User: A phenylalanine lies on a strand of my target, the Halobacterial output domain-containing protein, at a site made of strands, helices and loops. How does this nanobody meet it?

Target: MSDGPGRSRDATPISVALPEAVAAAKGVDVLSLPPLSTEVDLEALDDLVESSGDELRISFDIRGLRIEVAGDGSVRVE

Starting nanobody: QVQLQESGGGLVQAGGSLRLSCAASGSISSDTPMGWYRQAPGKQREFVAISLLPSTVYAGSVKGRFTISRDNAKNTVYLQMNSLEPEDTAVYYCNVLIGGDKYWGQGTQVTVSA

This is the structural model for those sequences.
């Protein structure tokens, strides 16, 4: 898991991790989840996380869920 | 190429409010992510808020106090800053996020006096 200053280089992209976390929270298969790209720019979210240091902490709401993302790419659903 | 112009900074007492504006011109689409960072003296620039389509994303330290909004007809993003604290003192930079790169305005100074 250690990969130098590039961080997130080996981590799952937020564009992949977020849909999986949302599907898990809702108890559905990720392939049955309506696309999240209609509610948040997933590429921009990836870019924000990848270009930020490990100290980044962000939150937002999507599909009735509160999402918290850390700079290391980890996603939590509340 | 894109040009960003911030305005609305100033001096305010703790507990007060300010509204920052950032107008974008040049080659930018109305759905390009726009947001705010800030840099206090002697510190690194830190994320504040960004508009990502209908979602808005905030740094934990400002959530509940700051509100980002956008006027797509004017390609302008706003940051309403309420309940300001001296620790919010910084130069606030507008940014756009294009292809993984951040592009910046010149910054506007916000000073919150105790």
């Amino acid at each position: 898991m250690s990969d130098g200053p590039g961080r997130s280089r080996d981590a799952t992209p937020i564009s992949v991790a977020l849909p999986e976390a949302v599907a898990a929270a809702k108890g559905v298969d990720v392939l049955s989840l309506p696309p999240l790209s209609t509610e948040v720019d997933l590429e921009a979210l990836d870019d924000l996380v990848e270009s930020s240091g490990d100290e980044l902490r962000i939150s937002f709401d999507i599909r009735g869920l509160r999402i918290e993302v850390a700079g290391d790419g980890s996603v939590r659903v509340e | 190429q894109v040009q960003l112009q911030e305005s609305g900074g100033g001096l305010v007492q703790a507990g007060g409010s300010l509204r920052l504006s950032c107008a974008a011109s040049g080659s930018i689409s109305s759905d390009t992510p726009m947001g705010w960072y800030r840099q206090a003296p002697g510190k690194q620039r830190e994320f504040v808020a960004i508009s990502l389509l209908p979602s808005t994303v905030y740094a934990g330290s400002v959530k509940g106090r700051f509100t980002i909004s956008r006027d797509n007809a004017k390609n302008t993003v706003y940051l309403q800053m309420n309940s300001l604290e001296p620790e919010d003192t910084a130069v606030y930079y507008c940014n756009v996020l294009i292809g993984g790169d951040k592009y910046w305005g010149q910054g506007t100074q916000v000073t919150v006096s105790a």

Advisor: That is target F60. With each chain numbered sequentially, the nanobody's CDR2 loop rests against target E39, V40, L45, I58 and F60 and hydrogen-bonds to the backbone of target S59. Framework F47 covers target L48, L56 and I58, while CDR1 and CDR3 reach the helix bearing target A44. All structures and binding effects here are computed, and however believable, none is measured.

User: What does S55T do in CDR2?

Advisor: S55T comes out far ahead in the prediction. Threonine keeps serine's hydrogen bond to the target E39 backbone and its contact with V40, adding a backbone-to-backbone bond with E39 and packing against F60. Its extra methyl probably fills hydrophobic space while the hydroxyl keeps working. Nearby, binder L52 gains contact with target A44 as binder P33 loses it. This variant becomes the parent sequence, the baseline for comparison.

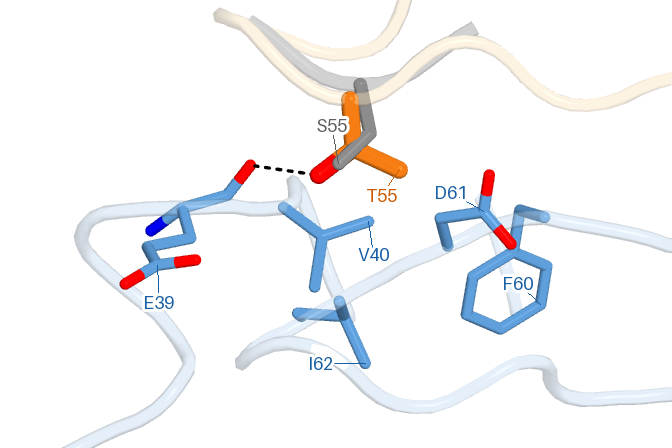
S55T, with the old side chain in gray, the new in orange, and target residues including E39, V40 and F60 in blue. Each close-up shows one of several predicted models, with close polar atoms joined by dashes; a bond that most other predictions lack is treated as absent in the text.

User: And L52R, in the same loop?

Advisor: L52R is predicted to be very harmful. Leucine nestles against target V40, A44 and L45, whereas the arginine variant has no reliable placement. A long, charged side chain presumably suits that nonpolar patch poorly.

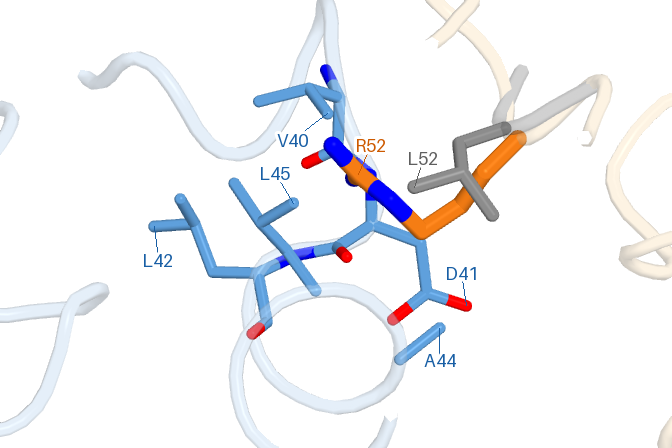
L52R overlaid on the parent's pose, near target V40, A44 and L45.

User: What about T55P+Y58Q+K102R?

Advisor: The trio is predicted to diminish binding sharply, leaving no dependable pose. Proline lacks the hydroxyl and backbone NH available to T55 for bonding with target E39, making it a plausible culprit. But Y58, which pairs with target S59, and CDR3's K102, which grazes target S51, change too, so blame cannot be assigned.

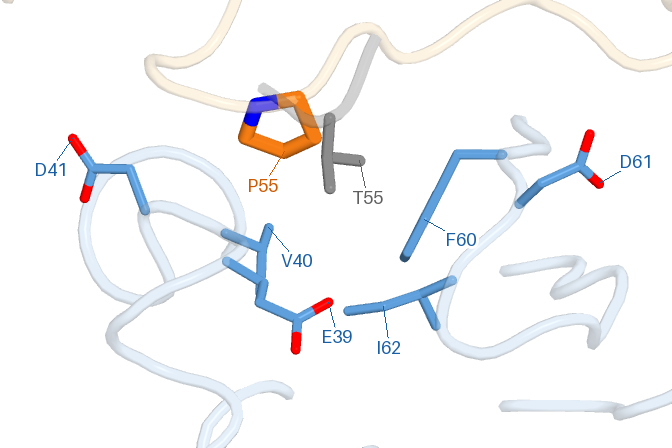
T55P beside target E39, V40 and F60.

User: How does L52A fare?

Advisor: It falls far behind in the prediction, with no convincing pose. Alanine is nonpolar but probably too short to span target V40, A44 and L45 as leucine does.

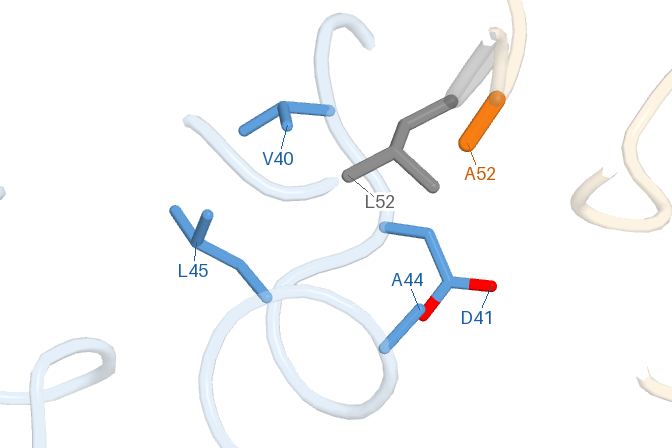
L52A superimposed on the parent's pose, with target V40, A44 and L45.

User: What happens with Y58F?

Advisor: Y58F is predicted to be harmless, with no real gain. This CDR2 residue bonds to target S59 through its backbone either way, so tyrosine's hydroxyl appears dispensable. The parent sequence keeps tyrosine.

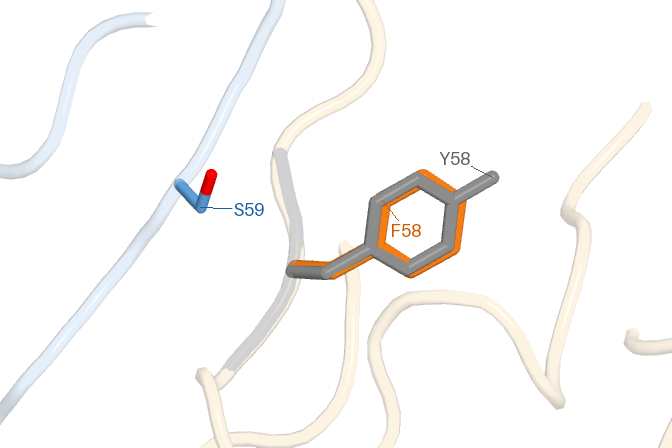
Y58F next to target S59.

User: And L53Y?

Advisor: It comes out about level in the prediction and is not kept. Leucine in this CDR2 position only brushes target E39 and V40, and tyrosine brushes E39 alone, so little contact is at stake.

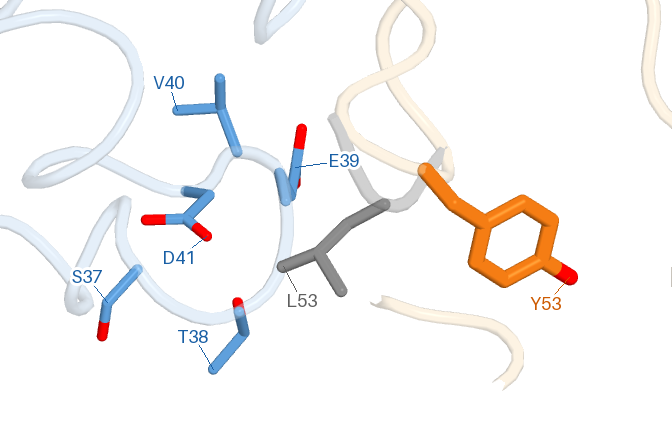
L53Y near target E39 and V40.

User: What of L52F+V57Q+Y58W?

Advisor: This combination is predicted to be very harmful. The nanobody docks differently: F52 touches target V40 and F60 instead of V40, A44 and L45, and Q57 loses valine's hold on target I58 and F60. W58 lies against target L48, I58 and F60, without the backbone bond to S59. Added bulk and lost hydrophobic packing may both contribute, but no change is isolated.

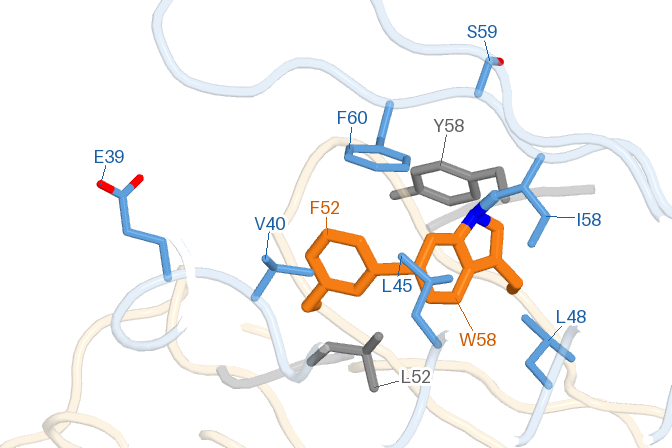
L52F and Y58W among target V40, L45, L48, I58 and F60.

User: How about L53W+P54L+A59E, all in CDR2?

Advisor: Together they are predicted to boost binding. W53 packs against target E39 and V40 and hydrogen-bonds to the T38 backbone. L54 retains proline's contact with target E39 and adds a backbone bond to it, plausibly because leucine has the NH that proline lacks. E59, like alanine, only skims target R57 and I58. Credit cannot be divided from this variant, and all three changes enter the parent sequence.

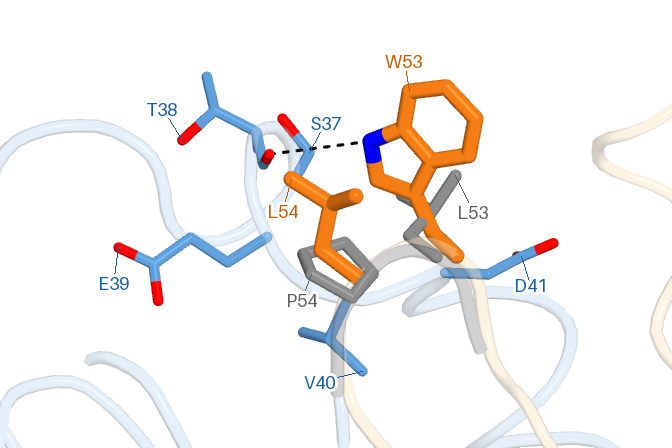
L53W and P54L alongside target T38, E39 and V40.

User: What does V57I do?

Advisor: V57I comes out behind in the prediction. Both side chains sit against target I58 and F60, so the contacts don't explain the loss. Perhaps the space is too snug for another carbon.

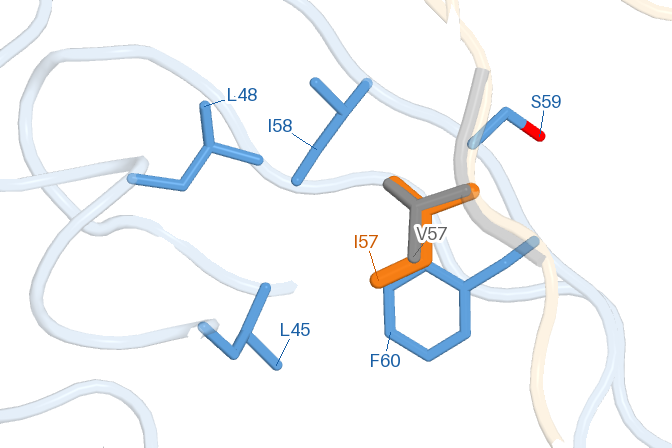
V57I facing target I58 and F60.

User: And E59Y?

Advisor: E59Y is predicted to diminish binding greatly. Tyrosine keeps the faint contacts with target R57 and I58 and adds one with E55, which hardly accounts for the drop. Losing a negative charge near target R57 might matter, though no salt bridge is modelled there.

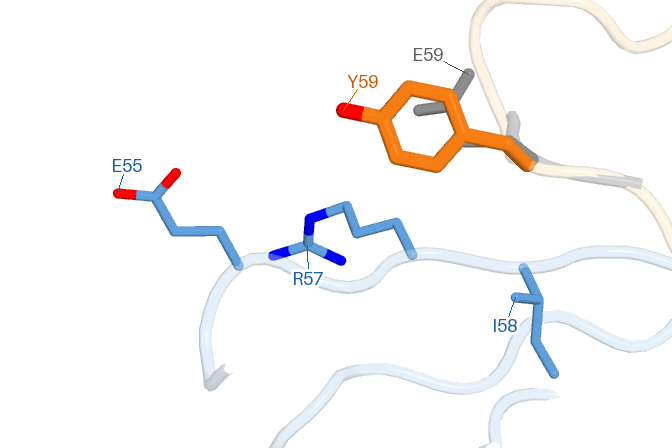
E59Y near target E55, R57 and I58.

User: What about L97R, in CDR3?

Advisor: The change is predicted to be neutral. Leucine's packing on target A44 gives way to a salt bridge with D47 on the same helix. The two interactions may be worth about the same, and the parent sequence retains leucine.

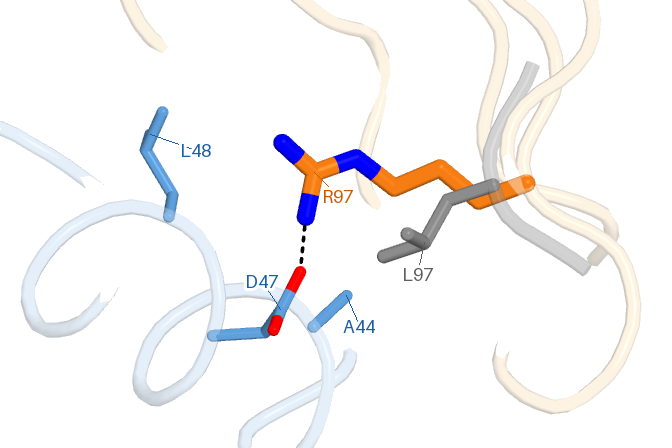
L97R beside target A44 and D47.

User: How does D31R+Y58R+L97F turn out?

Advisor: It is predicted to be harmful. F97 spreads across target E43, A44 and D47, R58 keeps the backbone bond to target S59, and R31 in CDR1 loses aspartate's light touch on target D41, which binder P33 now contacts. Meanwhile binder L52 loses target A44, and W53 loses target V40 and its T38 bond. That loosening of CDR2 may outweigh the gains, though which change causes it is unclear.

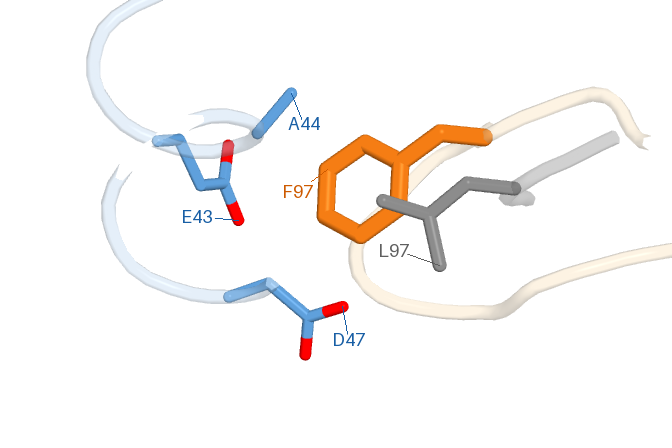
L97F against target E43, A44 and D47.

User: And L54K?

Advisor: L54K is predicted to be harmless but no improvement, so leucine stays. Lysine keeps both the packing and the backbone bond with target E39, without forming a salt bridge. The backbone seems to matter more here than the side chain's tip.

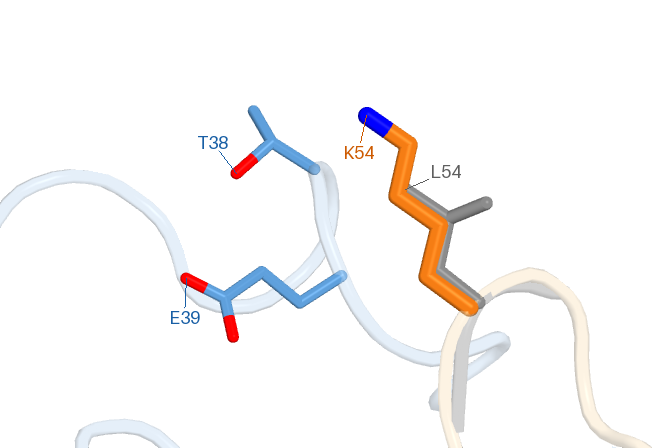
L54K next to target T38 and E39.

User: What does G100K do in CDR3?

Advisor: It comes out roughly even in the prediction and is not adopted. Glycine has no stable target contact, and lysine merely grazes target E43, probably too loosely for the opposite charges to help.

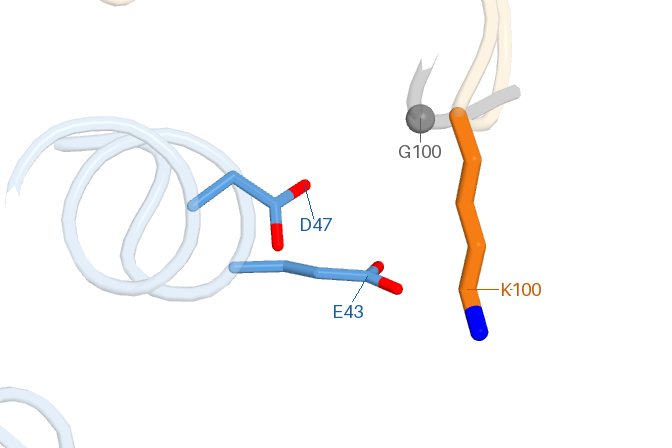
G100K near target E43 and D47.

User: What about L52T?

Advisor: L52T is predicted to diminish binding severely. In the parent sequence, leucine packs against target V40, A44 and L45 and makes a backbone bond with D41, but with threonine no trustworthy pose emerges. Like the arginine and alanine results, this suggests the patch needs leucine's nonpolar bulk.

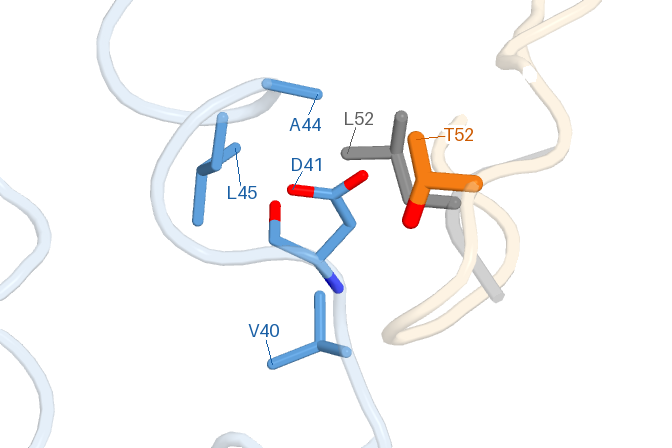
L52T laid over the parent's pose, by target V40, D41, A44 and L45.

User: And W53L?

Advisor: W53L is predicted to be helpful, and it joins the parent sequence. The restored leucine gives up tryptophan's hydrogen bond to target T38 but packs against T38, E39 and V40, more fully than it did beside P54. The reshaped loop may seat the smaller side chain better. This points to P54L, A59E or both as the source of the earlier trio's gain.

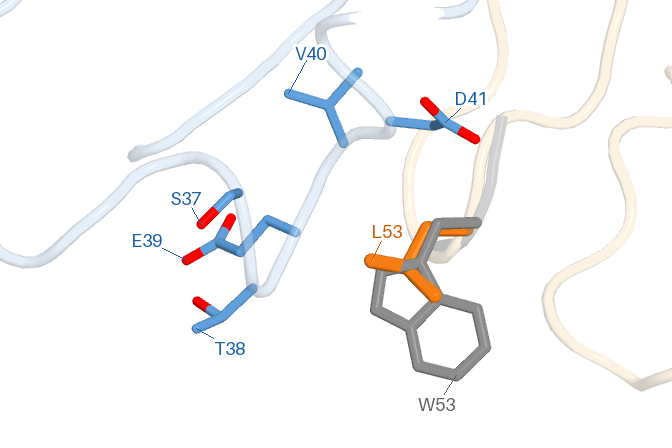
W53L alongside target T38, E39 and V40.

User: How does V57T fare?

Advisor: V57T lands far behind in the prediction. Threonine still touches target I58 and F60, but binder L52 loses target A44. Since threonine is about valine's size, the likely cost is a hydroxyl pressed against a hydrophobic surface.

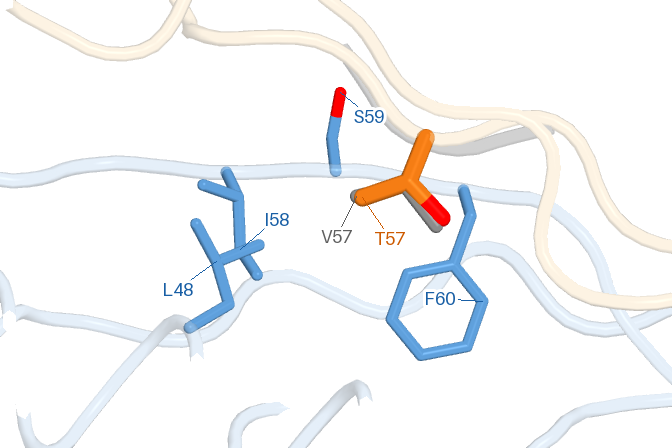
V57T facing target I58 and F60.

User: Which design is best overall?

Advisor: The one carrying P54L+S55T+A59E, which comes out far ahead of the start in the prediction and has a confidently modelled interface.

Final nanobody: QVQLQESGGGLVQAGGSLRLSCAASGSISSDTPMGWYRQAPGKQREFVAISLLLTTVYEGSVKGRFTISRDNAKNTVYLQMNSLEPEDTAVYYCNVLIGGDKYWGQGTQVTVSA

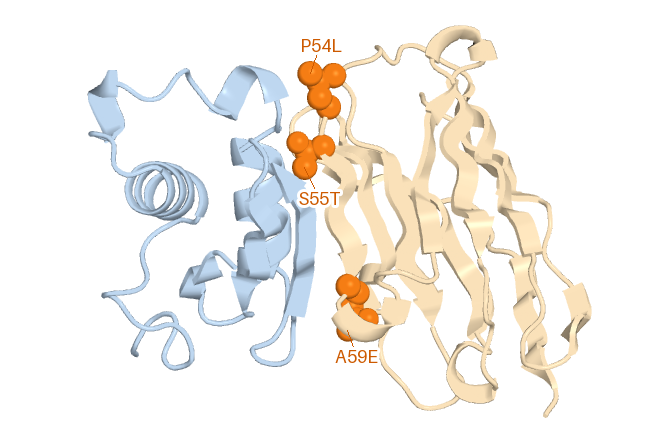
The whole final complex, with the target in pale blue, the nanobody in pale orange, and side chains that differ from the start as orange spheres.

User: So what does this target want from a binder?

Advisor: The predictions favor a closely fitted, largely hydrophobic CDR2. They call for leucine at binder position 52, against target V40, A44 and L45, and valine at 57, against target I58 and F60. Threonine at 55 serves both the target E39 backbone and the nonpolar V40 and F60, while leucine does best at 53. Framework F47, never varied, covers target L48, L56 and I58.

Backbone bonds complete the modelled interface, from binder L54, Y58 and G60 to target E39, S59 and R57 respectively. Position 54 accepts leucine or lysine, and 58 tyrosine or phenylalanine. Glutamate is favored over tyrosine at 59, while adding positive charge at CDR3 position 97 or 100 brings no predicted gain.

The predictions argue against charged or small residues at 52, a larger or polar residue at 57, and trading the CDR2 fit for extra contacts elsewhere.